# Antibody Fv variants against an Enterobacter fimbrial protein

## The starting design and how it sits

The target is a fimbrial protein from Enterobacter cancerogenus, possibly a single domain of it. The binder is an antibody Fv, a heavy variable domain (H:) paired with a light one (L:). All structures and outcomes reported here were computed; no binding was measured.

Target sequence: MGEVVFPEMAAPDLMLRGQSARAKLVISLKDCSGPTLKNGLRVTFSGSEEQALPGFLALDSGSTASGFAIGLETLAGTQVMFNRPAGATFALNPGSNELILNAWLQTVSGTRVMPGTFIATATATFEYL

Starting design, heavy then light chain: VH: QVQLQQSRAELARPGASVKMSCKASGYGSTRYFLQWVKQRPGQALEWIGYIVIKYGVTKNNQKFKDKATLTADKSSSTAYMQLSSLTSDDSAVYYCARTGKKDEYWGQGTTLTVSS VL: DIVLTQSPAILSVTPGDSVSLSCRASQSIYDFVHWYQQRSHESPRLLITYASNLQSGIPSRFSGNGSGTDFTLNINSVETEDFGMYFCQQILSYPFTFGGGTKLEIK

A model of the two together, with the target as the first chain:
Amino acid sequence: MGEVVFPEMAAPDLMLRGQSARAKLVISLKDCSGPTLKNGLRVTFSGSEEQALPGFLALDSGSTASGFAIGLETLAGTQVMFNRPAGATFALNPGSNELILNAWLQTVSGTRVMPGTFIATATATFEYL
Amino acid sequence: QVQLQQSRAELARPGASVKMSCKASGYGSTRYFLQWVKQRPGQALEWIGYIVIKYGVTKNNQKFKDKATLTADKSSSTAYMQLSSLTSDDSAVYYCARTGKKDEYWGQGTTLTVSS
Amino acid sequence: DIVLTQSPAILSVTPGDSVSLSCRASQSIYDFVHWYQQRSHESPRLLITYASNLQSGIPSRFSGNGSGTDFTLNINSVETEDFGMYFCQQILSYPFTFGGGTKLEIK
């Protein structure tokens, strides 16, 4: 299970800027083997989708913060939408691999950002191509 | 029905460690942020940190980084706080509390007395 | 850390008096403050969220106001059950610090 820790950011700053700084999501794969790994890997993400922001991950109900949702993108800046079959594609090397994505907090337009605690969860599904 | 049941009062010697518990009941209770708060007799509340039982995710007040360790057992819906290297300053009532957007629930508190 | 300074430390009043309790922050916390009541030998009880939002089940004689650095908890016509400690807490940034408290006691 991977964990993303966002840098602390005051609610007014997030509201003013609309987006947080990016935080890395690192997925570690071990024991990748075989000469045929060159076809790559697709990773898709599923979870509770934010109604006001299609393709963004909603905060879990235990959260006290509100007014934003979680976005994912590749290192090239291409958004990886939650609950969509496209996902992200990675090249693999034999042995250990680290799959890296950027996550950020995205404000919902017209909604005040309320500070507090938050967590959001998603399921990553892996498919060799 | 949400309940936070804390473990019994503790008596400990300086230099020892104690581990107290907070059992959360009610549907979905393991997904909430469970706060730990210290209160010395006649004094203000101090925020220690939180844990989310389901995921084991924690955040500690830097003041308590080397004093308090927050853990959880998901299968029993129980959060734990271990206090180490006890001194008389650790004598206090320790509360767990579940925070939500519209409601808040507090445990009854666990009293720790550290004496020689 | 954001410091919350509550004043007065002790407020002695007669039932029926109206009082105001002050909480002052070391930096702007906008309206991101909660107020708690704690009667003797009890767990804290949440009264007000976000400076002014009265919690369900709390008597309407309680109210809160303020923004920025200065916040006030008001109790209109104090009742005997209101005596005890009152704490403010900031929820803008970690650690979510508390004020030192105001003891409301009978004169």
């Amino acid at each position: 299970m991977g964990e993303v820790v966002f840098p602390e950011m005051a609610a007014p700053d997030l509201m003013l800027r609309g987006q947080s700084a990016r935080a890395k999501l690192v997925i570690s794969l071990k024991d990748c083997s075989g000469p045929t790994l060159k076809n790559g890997l697709r990773v898709t993400f599923s979870g509770s989708e934010e109604q006001a922001l299609p393709g963004f991950l909603a905060l879990d109900s235990g959260s006290t913060a509100s007014g934003f949702a979680i976005g994912l993108e590749t290192l090239a800046g291409t958004q990886v939408m939650f609950n969509r079959p496209a996902g992200a594609t990675f090249a693999l090397n034999p042995g250990s691999n680290e799959l890296i994505l950027n996550a950020w907090l995205q404000t919902v337009s017209g909604t005040r950002v309320m500070p507090g605690t938050f967590i959001a969860t998603a399921t990553a599904t892996f498919e060799y191509l | 029905q949400v309940q936070l049941q804390q473990s019994r009062a503790e008596l400990a010697r300086p230099g020892a460690s104690v581990k107290m518990s907070c059992k959360a009941s009610g549907y979905g209770s393991t997904r909430y942020f469970l706060q730990w708060v210290k209160q010395r007799p006649g004094q203000a509340l101090e925020w220690i940190g939180y844990i989310v039982i389901k995921y084991g995710v924690t955040k500690n007040n830097q003041k308590f980084k080397d004093k308090a360790t927050l853990t959880a057992d998901k299968s029993s819906s129980t959060a734990y706080m271990q206090l180490s290297s006890l001194t008389s300053d650790d004598s206090a009532v320790y509360y767990c509390a579940r925070t939500g957007k519209k409601d808040e629930y507090w445990g009854q508190g666990t009293t720790l007395t550290v004496s020689s | 850390d954001i410091v919350l300074t509550q004043s007065p430390a002790i407020l002695s009043v007669t039932p029926g008096d109206s009082v105001s309790l002050s909480c002052r922050a070391s930096q702007s916390i906008y309206d991101f403050v909660h107020w708690y009541q704690q009667r003797s030998h009890e767990s804290p009880r949440l009264l007000i969220t976000y400076a002014s939002n009265l919690q369900s089940g709390i008597p309407s004689r309680f109210s809160g106001n303020g923004s920025g650095t200065d916040f006030t908890l008001n109790i209109n016509s104090v009742e005997t059950e209101d005596f005890g400690m009152y704490f403010c807490q900031q929820i803008l940034s970690y650690p979510f610090t508390f004020g030192g408290g105001t003891k409301l006691e009978i004169k």

Residues are numbered sequentially along each chain, not by an antibody scheme. Those prefixed H: or L: belong to the binder, and those without a prefix to the target.

In the starting model, the heavy chain covered the target's Gly62 loop and the stretch from Thr117 to Thr121. H:Phe33 lay at the centre, against Gly62, Thr117, Phe118 and Ile119, flanked by H:Tyr50, H:Tyr55 and H:Val57. The light chain covered the target's Pro12 and the segment from Arg112 to Gly116. There L:Asp31 formed a salt bridge with Arg112, while L:Phe32 and L:Tyr50 supplied aromatic surface. This design was the first reference.

## First loops of both chains

Trial 1 combined three swaps: H:Arg31 to His, H:Gly100 to Tyr and L:Tyr30 to Phe. In the reference, H:Arg31 only grazed the target's Asp60 and Gly62, H:Gly100 only grazed Thr64, and L:Tyr30 packed against Pro12. The trio was predicted to bind worse, and the reference stayed. The model did not settle on a reliable placement, so there were no new contacts to read and no way to divide the loss among the three swaps.

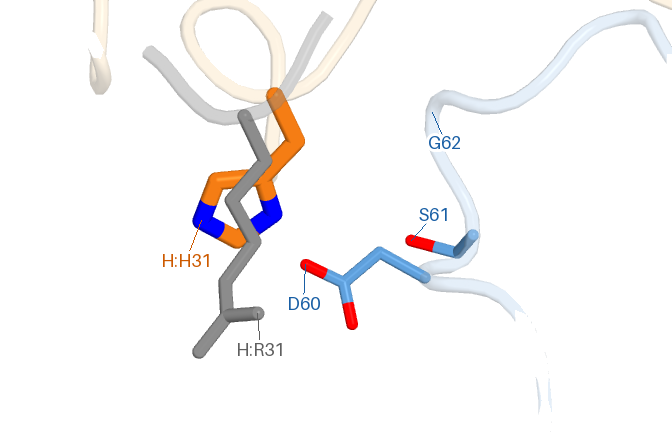
H:Arg31 to His near the target's Asp60, Ser61 and Gly62, with the old side chain in gray, the new one in orange and the target's residues in blue. The close-ups each come from a single predicted structure, whose polar contacts are dashed; the text counts only contacts that most of the models share.

Trial 2 made one swap, L:Phe32 to Leu. The phenylalanine packed against the target's Ala11, Pro12, Arg112 and Pro115. The change was predicted to be harmful, and it was dropped. No dependable pose emerged, but leucine is smaller and lacks an aromatic ring, so it probably filled this broad contact less well.

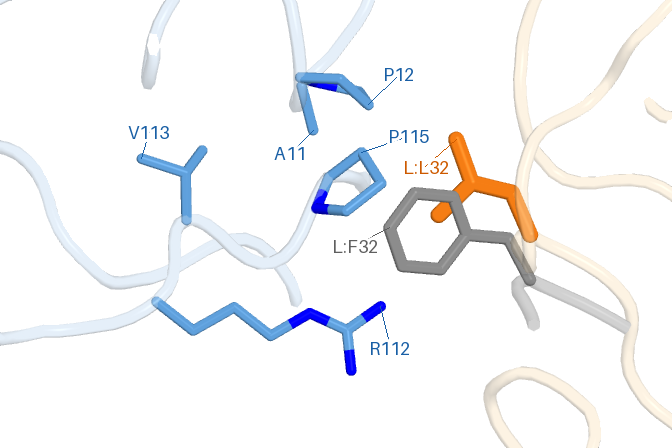
L:Phe32 to Leu, with the target's Ala11, Pro12, Arg112, Val113 and Pro115.

Trial 3 returned to H:Arg31, this time as a single swap to Lys. The arginine had no more than marginal contact with the target's Asp60 and Gly62. The lysine variant was predicted to bind better and became the new reference. H:Lys31 now formed a hydrogen bond to the target's Ser61, a defined polar contact that may account for the gain.

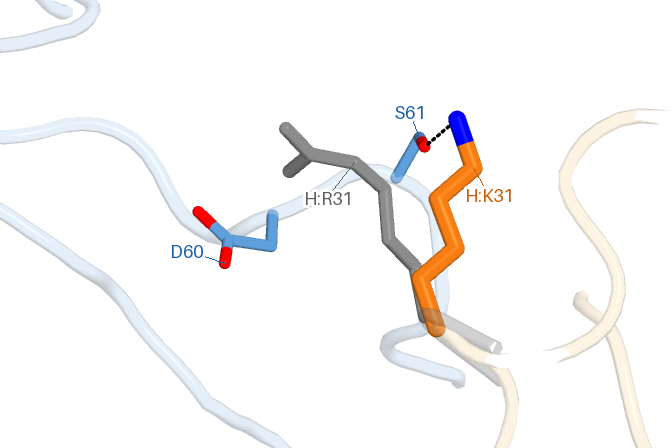
H:Arg31 to Lys, with the target's Asp60 and Ser61.

## Third loops of both chains

Trial 4 paired L:Ile91 to Glu with L:Tyr94 to Phe. L:Ile91 lightly touched the target's Pro115, and L:Tyr94 packed against Glu8 and Thr117. Together the swaps were predicted to be strongly harmful, and neither was kept. The model gave no trustworthy placement. One plausible cause is the charge that glutamate brought to a spot beside a nonpolar proline, though the pair leaves each swap's share unknown.

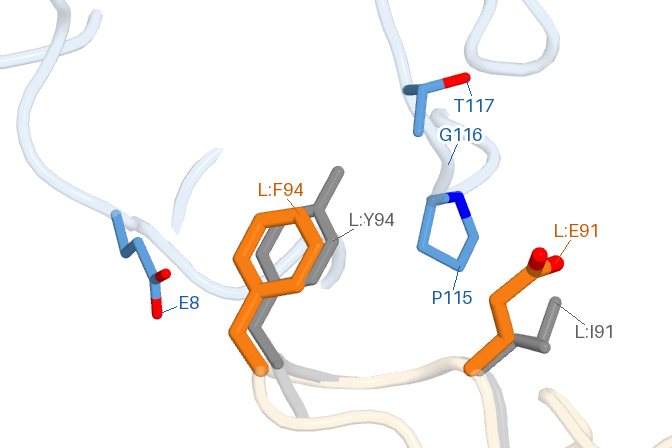
L:Tyr94 to Phe and L:Ile91 to Glu, laid onto the earlier design's pose, with the target's Glu8, Pro115, Gly116 and Thr117.

Trial 5 brought together H:Lys101 to Arg, L:Tyr94 to Met and L:Phe96 to Lys. H:Lys101 packed against the target's Thr64, L:Tyr94 against Glu8 and Thr117, and L:Phe96 barely reached Thr117. This set was predicted to bind far better, and all three swaps were carried forward. The H:Arg101 side chain hydrogen-bonded to the backbone of the target's Ser63 and Ala65 while packing on Ser63 and Thr64. L:Met94 made a hydrogen bond to Glu8 through its own backbone, and L:Lys96 had no lasting contact. The arginine's added polar contacts are a likely contributor, but the swaps were never separated.

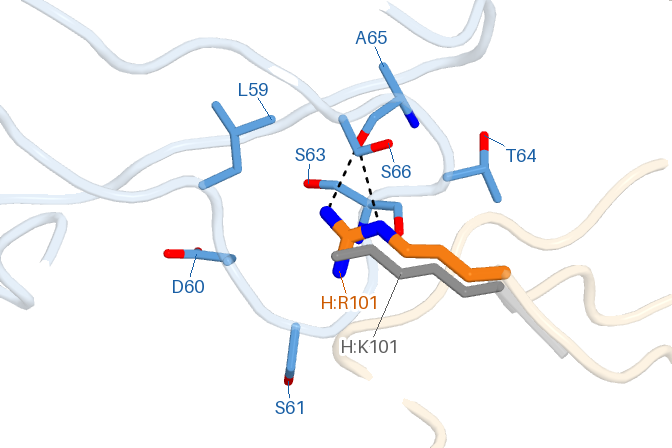
H:Lys101 to Arg, with the target's Leu59, Asp60, Ser61, Ser63, Thr64, Ala65 and Ser66.

## The Arg112 salt bridge and the outer edge of H2

Trial 6 tested L:Asp31 to Glu. The aspartate held a salt bridge with the target's Arg112. The swap was predicted to be harmless, with no real difference from the reference, which was retained. L:Glu31 kept the salt bridge, although L:Phe32 no longer packed on Arg112. Both side chains are acidic, which probably explains the near-equal result.

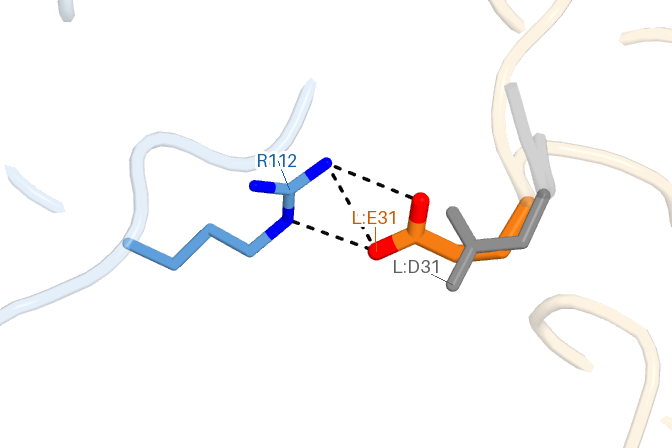
L:Asp31 to Glu, with the target's Arg112.

Trial 7 changed H:Lys54 to Arg, at a position with no steady target contact. The prediction was again about level with the reference, and the swap was not adopted. H:Arg54 made no steady contact either, so a neutral result is unsurprising.

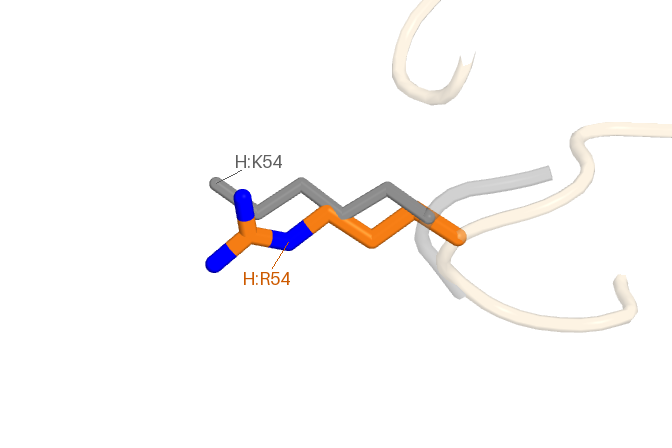
H:Lys54 to Arg, with no target residue close enough to be drawn.

## The aromatic centre of the heavy chain

Trial 8 replaced H:Phe33 with His. The phenylalanine packed against the target's Gly62, Thr117, Phe118 and Ile119. The swap was predicted to bind far worse, so phenylalanine stayed. H:His33 did form hydrogen bonds, to the backbone of Gly62 and to Thr117, but it packed only on Thr117 and Ile119. Nearby, H:Tyr55 gained a hydrogen bond to Asp60, and H:Arg101 packed on Ser66. The likeliest reading is that these polar contacts did not repay the lost nonpolar packing.

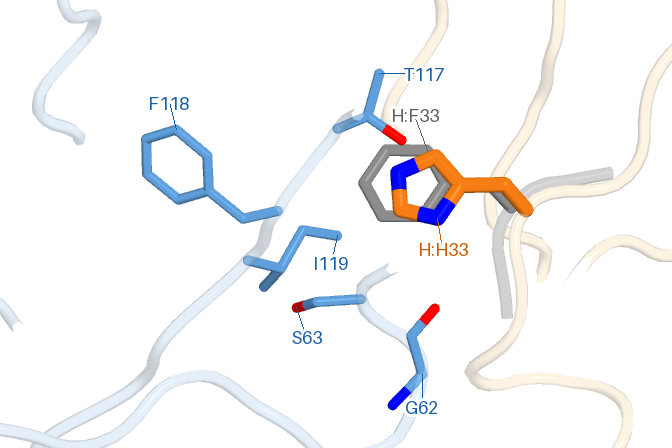
H:Phe33 to His, with the target's Gly62, Ser63, Thr117, Phe118 and Ile119.

Trial 9 joined H:Phe33 to Trp with H:Tyr55 to Glu and L:Leu92 to Val. H:Phe33 had the contacts just described, H:Tyr55 packed on the target's Ile119 and Thr121, and L:Leu92 packed on Pro12. The combination was predicted to be strongly harmful and was set aside. No reliable pose was produced. A charged glutamate in place of a tyrosine against Ile119 is one probable problem, but the bulk of tryptophan could be another.

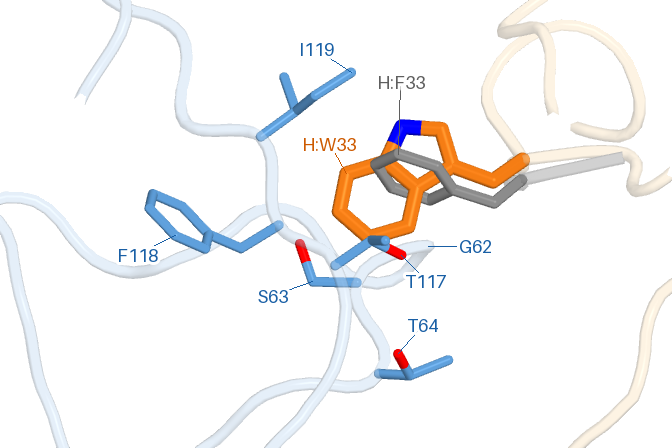
H:Phe33 to Trp, laid onto the earlier design's pose, with the target's Gly62, Ser63, Thr64, Thr117, Phe118 and Ile119.

## Second loops and the light-chain rim

Trial 10 changed a tyrosine in each chain: H:Tyr50 to Lys and L:Tyr50 to Asn. The first packed on the target's Thr117, the second on Met114. The pair was predicted to bind far worse, leaving the reference in place. H:Lys50 still packed on Thr117, but L:Asn50 scarcely met Met114, and H:Phe33 lost its packing on Gly62. Small, polar asparagine is probably a poor partner for methionine, though the lysine may also have contributed.

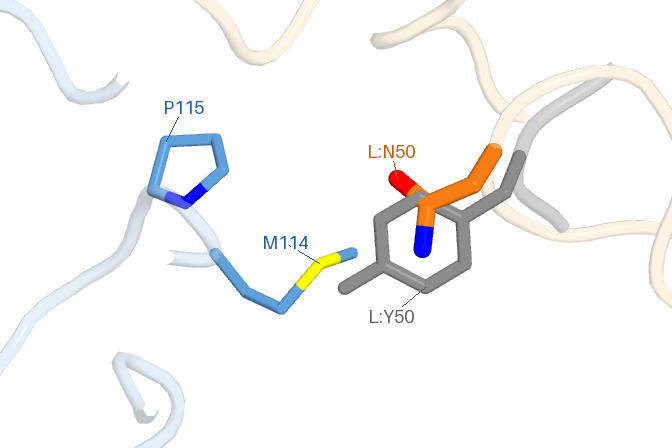
L:Tyr50 to Asn, with the target's Met114 and Pro115.

Trial 11 made the single swap L:Tyr30 to Pro. The tyrosine packed on the target's Pro12. The outcome was predicted to be harmless, about equal to the reference, and tyrosine remained. L:Pro30 merely brushed Arg112, which suggests that the Pro12 contact at this position contributed little.

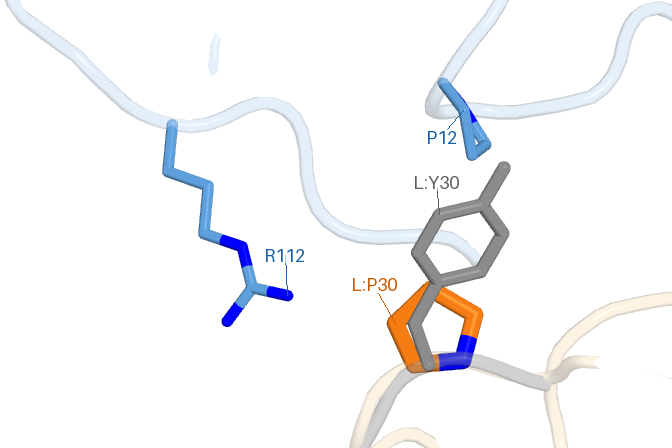
L:Tyr30 to Pro, with the target's Pro12 and Arg112.

Trial 12 revisited H:Phe33 to His, now together with H:Gly100 to Asp. H:Phe33 packed on the target's Gly62, Thr117, Phe118 and Ile119, and H:Gly100 lightly touched Thr64. The pair was predicted to be strongly harmful and was rejected. The model offered no dependable placement. Histidine alone had already fared far worse, so the aspartate's effect cannot be judged.

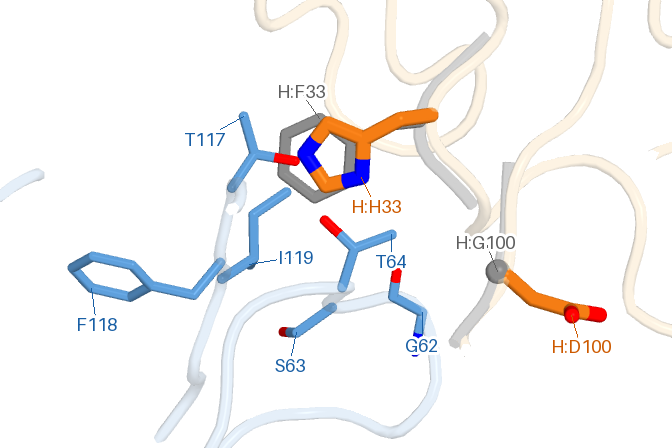
H:Phe33 to His and H:Gly100 to Asp, with the target's Gly62, Ser63, Thr64, Thr117, Phe118 and Ile119.

Trial 13 combined H:Thr99 to Gln with L:Leu92 to Ile. H:Thr99 made slight contact with the target's Gly62 and Thr64, and L:Leu92 packed on Pro12. Prediction placed the variant about even with the reference, and neither swap was carried forward. H:Gln99 just reached Thr64, and L:Ile92 had only light contact with Pro12 and Pro115. Leucine and isoleucine are similar in size and polarity, which fits the small effect.

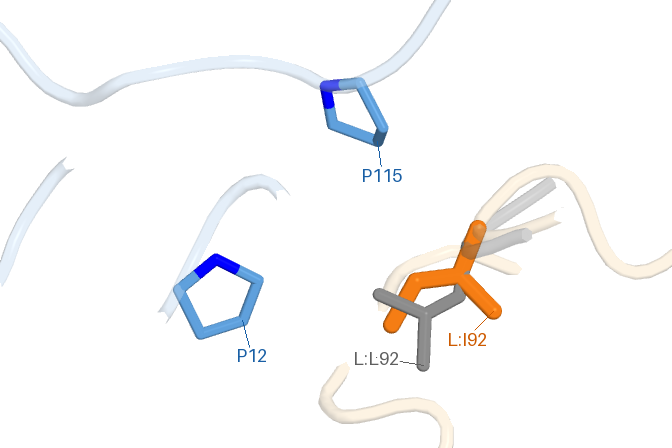
L:Leu92 to Ile, with the target's Pro12 and Pro115.

Trial 14 paired H:Lys59 to Arg with L:Tyr30 to Lys. H:Lys59 had no steady contact, and L:Tyr30 packed on the target's Pro12. The pair was predicted to be helpful, and both swaps entered the new reference. H:Arg59 formed a salt bridge with Glu8, which H:Tyr50 now also reached through packing and a hydrogen bond. H:Tyr55 gained packing on Glu3. L:Lys30 only skimmed Met15 and Arg112, while H:Val52 lost its packing on Ile119 and L:Leu92 its packing on Pro12. The new pairing of opposite charges at Glu8 is the likelier source of the gain, although the two swaps were not tested apart.

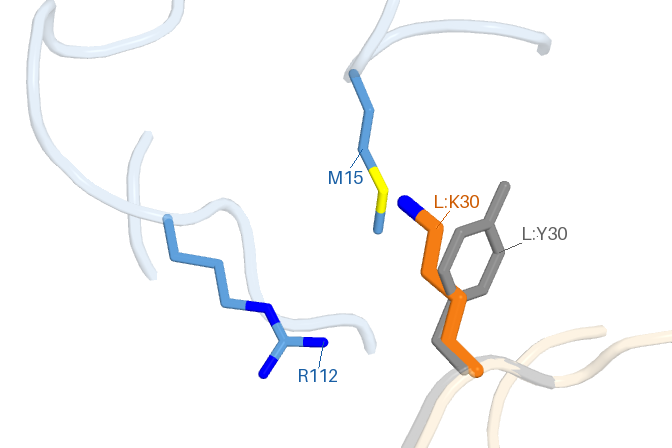
L:Tyr30 to Lys, with the old binder laid onto the new pose and the target's Met15 and Arg112.

## The Glu3 side and the Met114 side

Trial 15 grouped H:Tyr55 to Phe, H:Val57 to Tyr and L:Lys30 to Asp. H:Tyr55 hydrogen-bonded to the target's Glu3 and packed on Glu3, Val5, Ile119 and Thr121. H:Val57 packed on Ile119, and L:Lys30 had marginal contact with Met15 and Arg112. The trio was predicted to bind far worse, and the reference stood. H:Phe55 lost the hydrogen bond and the packing on Val5, H:Tyr57 had no steady contact, and L:Asp30 barely met Arg112, though L:Leu92 regained Pro12. Phenylalanine lacks tyrosine's hydroxyl, so the lost polar contact may be part of the cause.

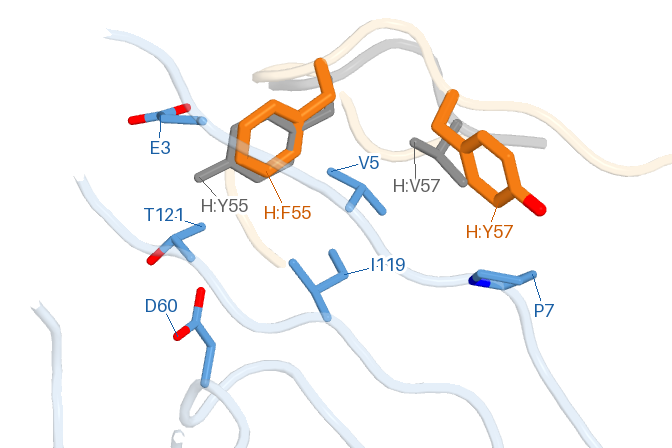
H:Tyr55 to Phe and H:Val57 to Tyr, with the target's Glu3, Val5, Pro7, Asp60, Ile119 and Thr121.

Trial 16 combined H:Lys31 to Asp, L:Tyr50 to Ile and L:Ile91 to Phe. H:Lys31 by then only grazed the target's Gly62, while L:Tyr50 packed on Met114 and L:Ile91 on Pro115. The set was predicted to be harmful, and none of it was kept. H:Asp31 still grazed Gly62, L:Ile50 still packed on Met114, and L:Phe91 packed on both Met114 and Pro115. These contacts do not explain the loss.

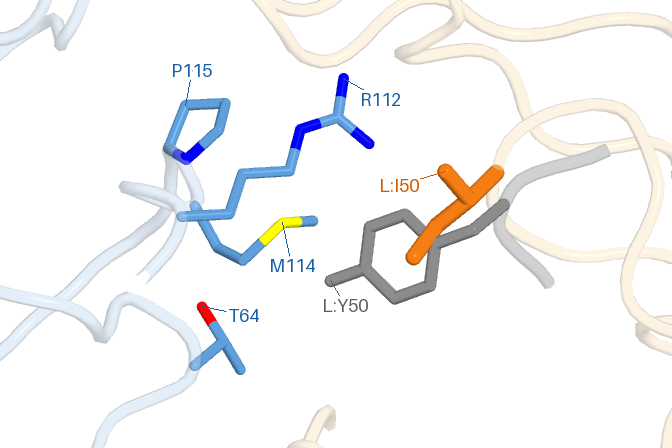
L:Tyr50 to Ile, with the target's Thr64, Arg112, Met114 and Pro115.

## The final design and what this target wants

The best design overall was the reference set in trial 14, predicted to bind far better than the start. It carried H:Arg31 to Lys, H:Lys59 to Arg, H:Lys101 to Arg, L:Tyr30 to Lys, L:Tyr94 to Met and L:Phe96 to Lys.

Final design, heavy then light chain: VH: QVQLQQSRAELARPGASVKMSCKASGYGSTKYFLQWVKQRPGQALEWIGYIVIKYGVTRNNQKFKDKATLTADKSSSTAYMQLSSLTSDDSAVYYCARTGRKDEYWGQGTTLTVSS VL: DIVLTQSPAILSVTPGDSVSLSCRASQSIKDFVHWYQQRSHESPRLLITYASNLQSGIPSRFSGNGSGTDFTLNINSVETEDFGMYFCQQILSMPKTFGGGTKLEIK

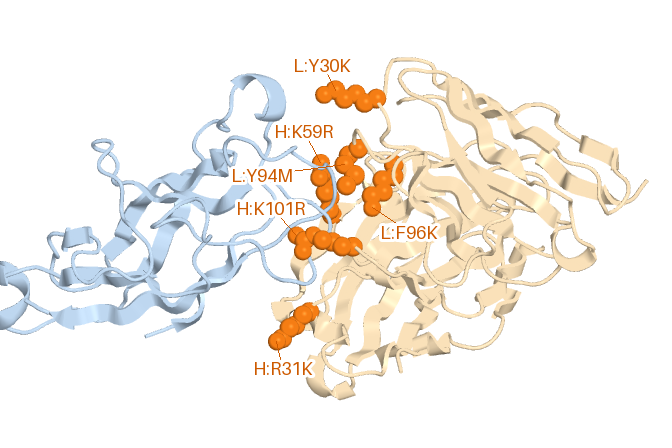
The whole final complex, with the target in pale blue, the binder in pale orange and the side chains that differ from the start as orange spheres.

The predictions favored a nonpolar, aromatic centre on the heavy chain. H:33 called for phenylalanine: histidine failed even alone, and tryptophan failed within a group. Tyrosine was the best residue found at H:50 and H:55, where it combined packing with hydrogen bonds to the target's Glu8 and Glu3, and valine was the best at H:57. Alternatives at these three positions were tested only in combinations, so their individual costs remain uncertain.

Around that centre, the predictions favored positive charge. Arginine at H:59 could pair with Glu8, and arginine at H:101 could bond to the backbone of the Ser63 to Ala65 loop, though both arrived with other swaps. Lysine at H:31 was better than arginine in a direct test.

On the light chain, L:31 needed an acid to meet the target's Arg112, and aspartate and glutamate served about equally. L:32 favored phenylalanine over leucine. Tyrosine at L:50 and isoleucine at L:91 suited the Met114 and Pro115 surface, and the groups that replaced them fared worse. L:30 was tolerant, at least of proline, and H:54 accepted arginine without effect.

The main things to avoid, by these predictions, are polar replacements at H:33 and a smaller nonpolar residue at L:32. Acidic swaps at H:55 and L:91 also look risky, but that advice is weaker because each was tried only alongside other changes.